Researcher: A loop histidine, met by both antibody chains, stands out at this site on a bacterial DUF503 domain-containing protein.

The target is: MVVGIARYELVLHAPQNLKEKRGIVRKILGRCRERFPISAAEVGCHDLWQRASIGVAVVVADEAEADSVFARIEEEIDRIGLAEVCDRETEFVHL

The starting Fv is: VH: QVQLVQSGAEVKKPGASVKVSCKASGYTFTDVIINWMRQAPGQGLEWMGWIHPEFGLTTYADKFQGRVTFTLDTSISTAYMELSRLRSDDTAVYYCARNLEVGKRVYWAFGIWGQGTLVTVSS VL: DVVMTQSPLSLPVTLGQPASISCRSSQSLLLSNGNNFLHWYLQKPGQSPQLLIYLGSNRFSGVPDRFSGSGSGTDFTLKISRVEAEDVGVYYCMQTLYNPYTFGQGTKLEIK

Folding the sequences together gives this model.
């Protein structure tokens, strides 16, 4: 059993203030939770209106399955078109 | 075939409002952001803002904040731009355009443009 | 606002000869993922703008390979290796990294 952990660093093109940024981030997180069996939250850059860090966790059989989910999440964020993914870091916990 | 088809030309007096429609076909309307631009006669292009059809989120360029409103009717795959308190320098061709989609990825270039809608503001 | 400066503003070219258009941004358009948020459009007479190049150097589908984009950060170039009659129109660069998104002034390409 593997718990996959990912952090996505996002750049947001559109917001002109923190309120707009938070609205966009909530929509991204909501869509990812809807389409993937994950836990997700904003985990960094809270005070920056053009940046966000989001964290994701998933329970899977192996690392390859976790990486596949993380790649699909990145594709979904890109499809939504509200943010640009500029970095992804992953870790795995084997149980 | 992906298309954006806009409403016809309009003539308005100063102080009035105009509402331009942009009907999408050939793709899933809710998947891709719609941008609005304008071009005064003989002039360059100016971005006015965008609307995300899935979420109804909007962004307006500061110059138009308070005068422009973007809305949607998703049942007929149509976006609207309304500009109020018109002035003579609002005379322009107004364009809608959607973000570029290549495969499953969406990019912040404008891949498909509407044909444009001439709005003339004169006394 | 990010200022996009094109040069030249008027570009008369002999048919079959190369053409080059410069676009300079007042701020870097390069993101840490390696993408430049700079795009090129052609507006032919009486038509809507059409996309030529996205993200600095990627040719949009159906655009002839005589068009190429290069550059990074603040300095970008659109090149046409051999100008054809159908290439007549106004060329615009546009940035989409910073709100408001901004266009260059346009470069009018004409056949001599």
């Amino acid at each position: 059993m593997v718990v996959g952990i990912a952090r996505y660093e996002l750049v947001l093109h559109a917001p002109q203030n923190l309120k707009e940024k938070r609205g966009i981030v909530r929509k991204i997180l909501g869509r990812c939770r809807e389409r993937f069996p994950i836990s997700a939250a904003e985990v960094g850059c809270h005070d920056l209106w053009q940046r966000a860090s989001i964290g994701v966790a998933v329970v899977v059989a192996d690392e390859a399955e976790a990486d596949s989910v993380f790649a699909r999440i990145e594709e979904e964020i890109d499809r939504i078109g509200l943010a640009e993914v500029c970095d992804r870091e992953t870790e795995f916990v084997h149980l | 075939q992906v298309q954006l088809v806009q409403s016809g030309a309009e003539v308005k007096k100063p102080g009035a409002s105009v509402k331009v429609s942009c009907k999408a076909s050939g793709y899933t309307f809710t998947d891709v952001i719609i941008n609005w631009m304008r071009q005064a006669p003989g002039q360059g292009l100016e971005w006015m803002g965008w609307i995300h059809p899935e979420f109804g989120l909007t962004t307006y360029a500061d110059k138009f904040q308070g005068r422009v409103t973007f809305t949607l009717d998703t049942s007929i795959s149509t976006a609207y731009m309304e500009l109020s308190r018109l002035r003579s320098d609002d005379t322009a061709v107004y364009y809608c355009a959607r973000n570029l989609e290549v495969g499953k990825r969406v990019y912040w270039a404008f891949g498909i443009w509407g044909q444009g809608t001439l709005v003339t503001v004169s006394s | 606002d990010v200022v996009m400066t094109q040069s030249p503003l008027s570009l008369p070219v002999t048919l079959g000869q190369p053409a080059s258009i410069s676009c300079r941004s007042s701020q870097s358009l390069l993101l840490s993922n390696g993408n430049n948020f700079l795009h090129w459009y052609l507006q032919k007479p009486g038509q809507s703008p059409q996309l030529l190049i996205y993200l600095g150097s990627n040719r949009f589908s159906g655009v002839p390979d005589r068009f190429s984009g290069s550059g990074s950060g603040t300095d970008f170039t659109l090149k046409i290796s051999r100008v054809e009659a159908e290439d007549v129109g106004v060329y615009y660069c546009m940035q989409t990294l910073y709100n408001p998104y901004t266009f260059g002034q346009g470069t009018k390409l004409e056949i001599k």

Modeller: That histidine is H13. Target residues have no prefix, while H: and L: mark the heavy and light chains, each numbered sequentially. All structures and binding effects here are computed, not measured, and may be mistaken.

Researcher: What happens with H:I33K, H:W50M, H:F55P and H:T59N?

Modeller: This mutant is predicted to bind far worse. Originally, H:W50 rests against A14 and L82, H:F55 against K27, R31, I80 and L82, and H:T59 against A14, while H:I33 grazes G81. Losing two aromatic rings may be costly, but the mutant cannot be placed reliably.

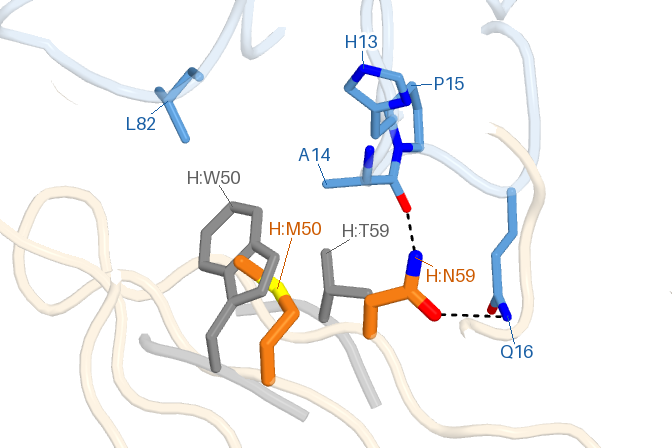
H:T59N and H:W50M near A14 and L82, with old side chains gray, new ones orange and target residues blue. Here and below, any dashes link polar atoms that lie close in one sampled model; some don't hold up in repeat predictions, and the text doesn't count them.

Researcher: And H:G56V with L:F60A?

Modeller: Predicted binding is about the same, so the start remains the running best. Neither position holds a lasting contact before or after, though the H:Y60 backbone loses its hydrogen bond to Q16.

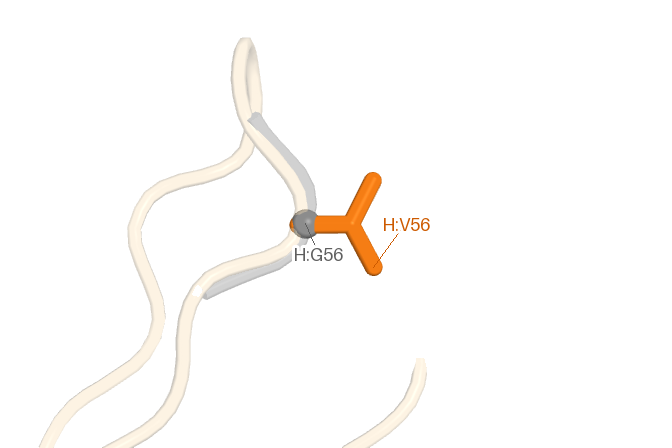
H:G56V, with no target residue close enough to draw.

Researcher: What about H:E101L, H:W108R, L:S32E and L:F37L?

Modeller: The modelled interaction gets much stronger, making this the running best. L:E32 forms a salt bridge with R51, where serine only brushed C86. H:R108 keeps tryptophan's H13 contact and trades G81 for hydrogen bonds to the V11 and L12 backbone. L:L37 gives up H13 and most contact with E84, and H:L101 stays off the target. No single change can claim the gain.

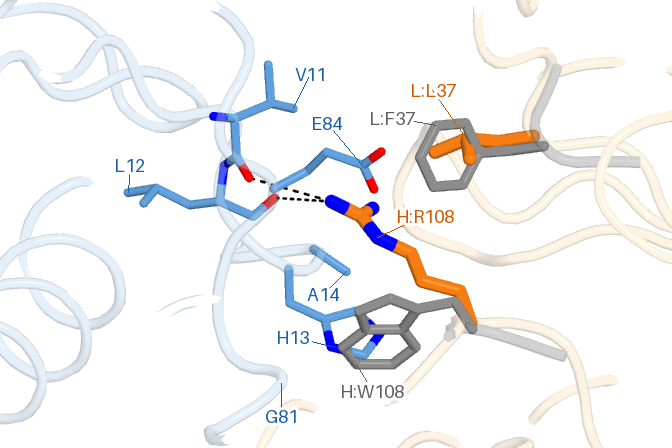
H:W108R and L:F37L near V11, L12, H13 and E84.

Researcher: From there, H:L57F, H:R105V, L:L31Y and L:N99D?

Modeller: Predicted binding is far worse, with no dependable structure. Valine cannot keep the H:R105 salt bridge to D78. Larger rings might also crowd H:L57's spot beside I24 and L82, or L:L31's beside V11 and E84.

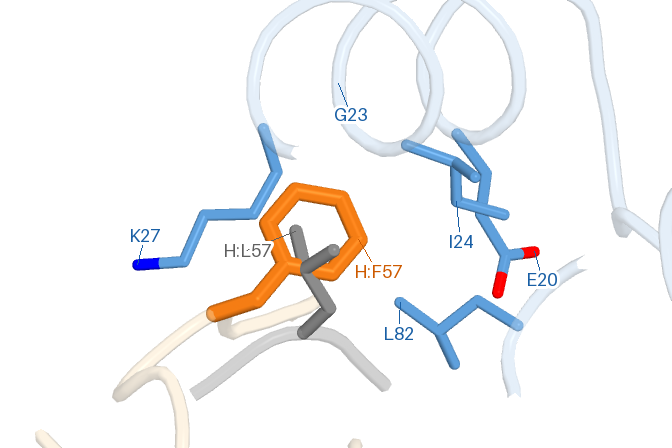
H:L57F near G23, I24, K27 and L82.

Researcher: How do H:F55Q, H:R108V, L:N35R and L:L37N fare?

Modeller: The modelled interaction gets weaker. H:Q55 loses phenylalanine's packing, and H:V108 touches H13 without arginine's bonds to the target backbone. These losses may outweigh L:R35 turning a hydrogen bond with E84 into a salt bridge. L:N37 stays marginal.

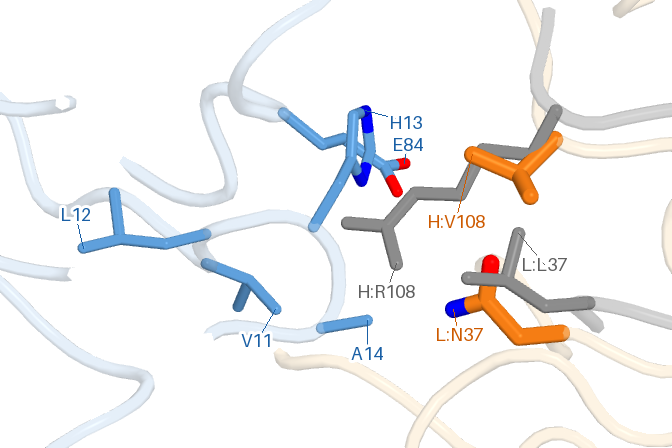
H:R108V and L:L37N near V11, L12, H13 and E84.

Researcher: And H:V106Q with L:L31F?

Modeller: The pair is predicted to bind worse. H:Q106 swaps packing against G81 for a hydrogen bond to the R79 backbone, and L:F31 adds H13 to leucine's V11 and E84 contacts. The contacts don't explain the decline.

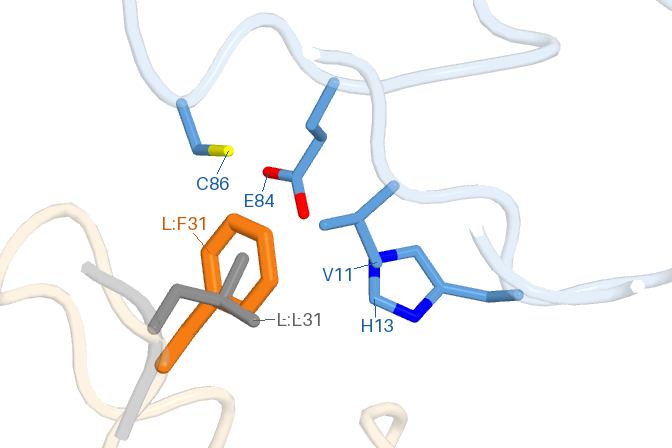
L:L31F near V11, H13, E84 and C86.

Researcher: What of H:K104N with L:Y98N?

Modeller: The modelled interaction is essentially unchanged, and neither is kept. L:N98 hydrogen-bonds to Q50, which tyrosine only skimmed, while H:N104, like lysine, hardly reaches R79.

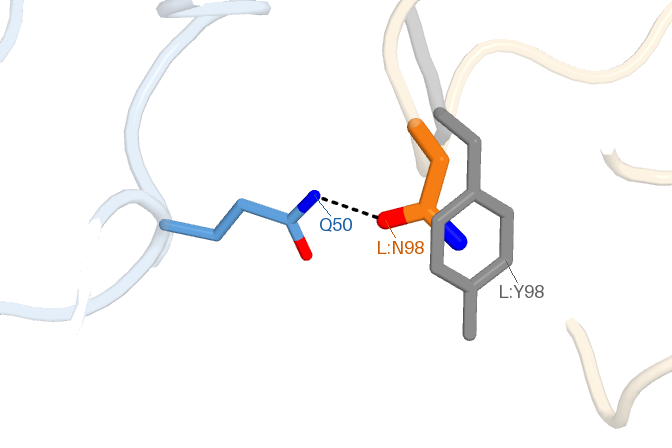
L:Y98N beside Q50.

Researcher: H:W50N and H:F55Y?

Modeller: This mutant is predicted to bind much worse, and its placement is uncertain. Asparagine is probably too small and polar to replace tryptophan against H13, I24 and L82. Tyrosine's hydroxyl might also fit poorly where H:F55 meets I80 and L82, but the effects aren't separated.

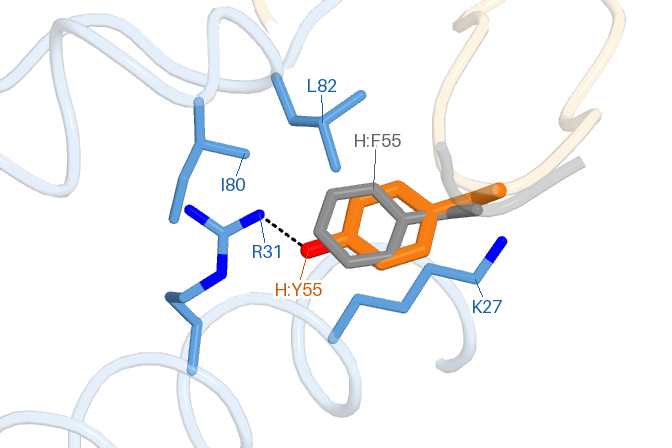
H:F55Y near K27, R31, I80 and L82.

Researcher: What about H:R108W with L:F60A?

Modeller: Predicted binding is better, and this becomes the running best. The restored tryptophan gives up arginine's bonds to the backbone but spreads across V11, L12, H13, A83 and E84, hydrogen-bonding to H13. That exceeds its starting footprint, perhaps because the smaller L:L37 leaves room. L:F60A lies away from the interface and appeared in a neutral mutant, so tryptophan is the likelier cause.

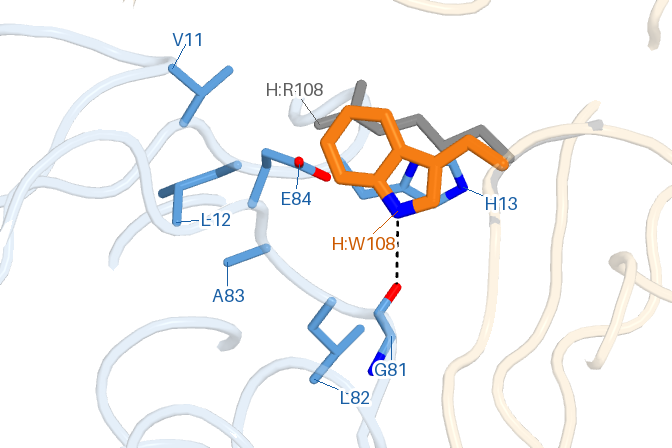
H:R108W near V11, L12, H13, A83 and E84.

Researcher: Then H:E54I, H:L57Q, L:L31F and L:Y101F?

Modeller: The modelled interaction gets far weaker, leaving no trustworthy complex. Isoleucine cannot make H:E54's salt bridges to R31 and R79, and L:F101 lacks the hydroxyl that likely bonds to H13. Glutamine also brings a polar group to the I24 and L82 patch. Any of these could contribute.

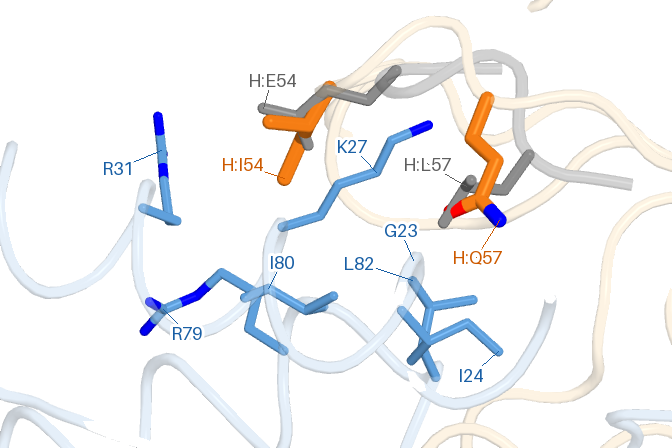
H:L57Q and H:E54I near I24, R31, R79 and L82.

Researcher: How about H:T58Y, H:W108R, L:E32D and L:N99D?

Modeller: Together they are predicted to bind far worse. H:R108 reaches only H13 and the V11 backbone, so lost tryptophan packing plausibly accounts for part of it. L:D32 still pairs with R51, L:D99 trades a hydrogen bond to the A14 backbone for one to Q16, and H:Y58 remains at the fringe of E20.

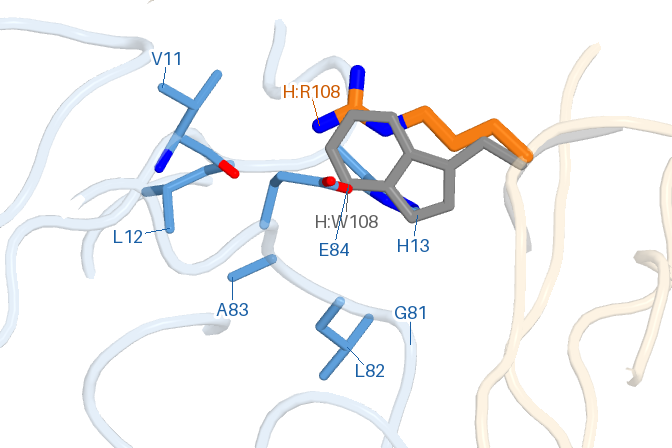
H:W108R near V11, H13, A83 and E84.

Researcher: And H:H52I, H:L57H, H:K104L and L:Y101S?

Modeller: A much weaker modelled interaction results. H:I52 loses the hydrogen bond to the I80 backbone, H:H57 exchanges nonpolar packing for a bond to K27, and L:S101 lets go of H13 and A14. H:L104 stays peripheral. H:F55 also leaves R31, I80 and L82, suggesting that CDR-H2 is unseated.

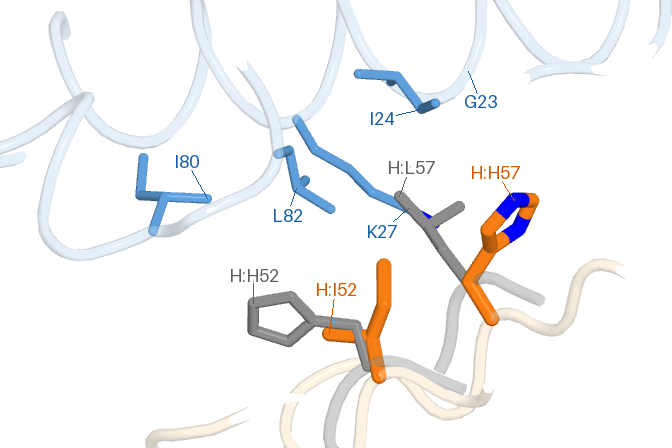
H:L57H and H:H52I near I24, K27, I80 and L82.

Researcher: What do H:K104G, H:W108R, L:E32S and L:Y98H do?

Modeller: They make predicted binding worse. L:S32 loses the R51 salt bridge. H:R108 gains one with E84 but packs less widely than tryptophan, and L:N33 and L:N35 lose their E84 hydrogen bonds, perhaps displaced by it. The other two positions scarcely meet the target either way.

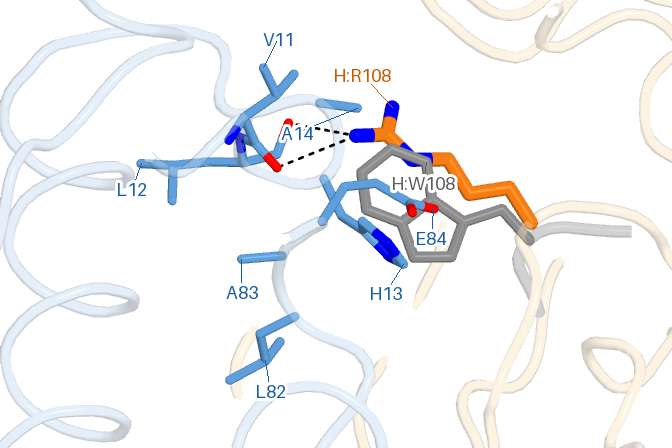
H:W108R near V11, L12, H13 and E84.

Researcher: H:T59N with L:N99F?

Modeller: Predicted binding holds about level, and the running best stands. H:N59 preserves threonine's hydrogen bonds to E20 and the A14 backbone. L:F99 loses its own bond to A14 but lies against A14 and Q16, which may compensate.

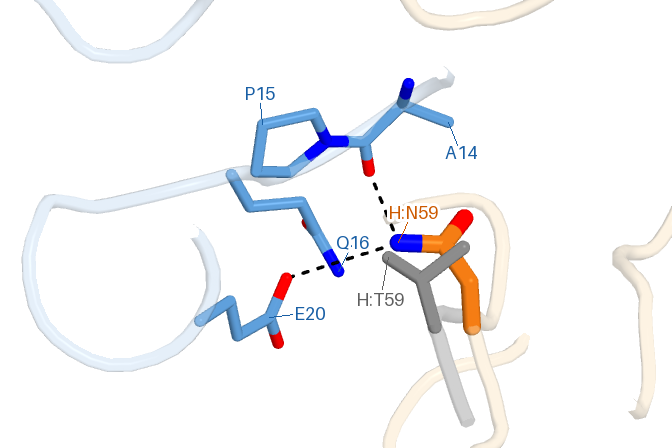
H:T59N near A14, P15, Q16 and E20.

Researcher: And H:L57E with H:W108F?

Modeller: The modelled interaction gets much weaker. H:E57 gains a salt bridge to K27 and keeps I24, but loses G23 and L82. H:F108 cannot hydrogen-bond to H13 and shifts from V11, L12, A83 and E84 toward G81 and L82. The new charge pair apparently cannot repay these losses.

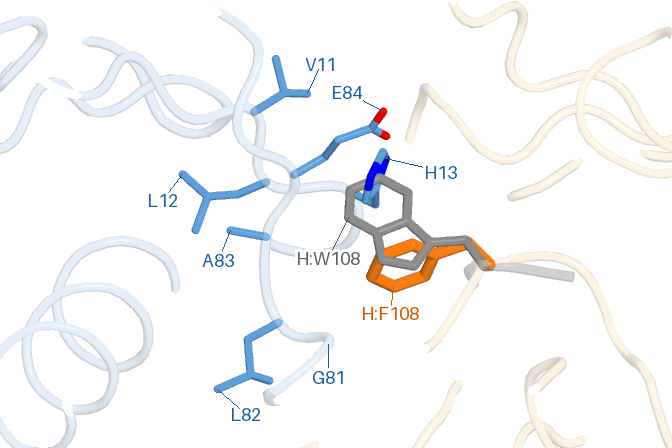
H:W108F near V11, H13, G81 and L82.

Researcher: What about H:F55D, H:N99S, L:E32D and L:N99F?

Modeller: This mutant is predicted to bind far worse. H:D55 pairs with K27 but abandons R31, I80 and L82, the likeliest cause, though not an isolated one. H:S99 loses a faint H13 contact, L:D32 keeps R51, and L:F99 again trades its A14 bond for Q16 packing.

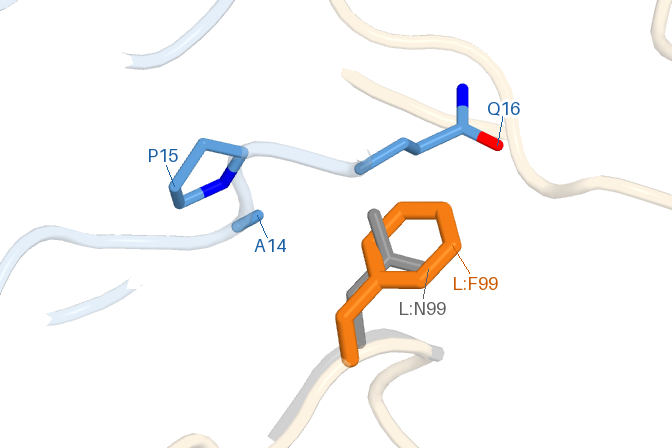
L:N99F near A14, P15 and Q16.

Researcher: Which design is best overall?

Modeller: The one carrying H:E101L, L:S32E, L:F37L and L:F60A, with H:W108 restored. It is predicted to bind far better than the start, with a confidently modelled interface.

Its sequence is: VH: QVQLVQSGAEVKKPGASVKVSCKASGYTFTDVIINWMRQAPGQGLEWMGWIHPEFGLTTYADKFQGRVTFTLDTSISTAYMELSRLRSDDTAVYYCARNLLVGKRVYWAFGIWGQGTLVTVSS VL: DVVMTQSPLSLPVTLGQPASISCRSSQSLLLENGNNLLHWYLQKPGQSPQLLIYLGSNRASGVPDRFSGSGSGTDFTLKISRVEAEDVGVYYCMQTLYNPYTFGQGTKLEIK

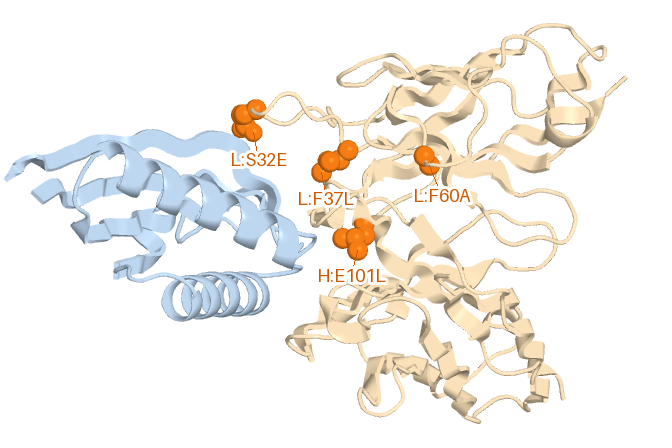
The final complex, with the target pale blue, the binder pale orange and side chains that differ from the start as orange spheres.

Researcher: So what does this target want from a binder?

Modeller: The predictions favor broad nonpolar packing edged by matched charges, although changes always come in groups, so individual roles are inferred. Around H13, they favor large aromatics that can also hydrogen-bond: H:W108, H:W50 and L:Y101. Over I24, I80 and L82, they favor hydrophobic H:F55 and H:L57, with H:H52 bonding to the backbone. At the rim, acidic H:E54 meets R31 and R79, acidic L:E32 meets R51, basic H:R105 meets D78 and E84, and the amides L:N33 and L:N35 bond to E84.

The main thing to avoid is shrinking the central aromatics or making the hydrophobic patch polar. Mutants that do so are predicted to bind worse even when they gain a salt bridge.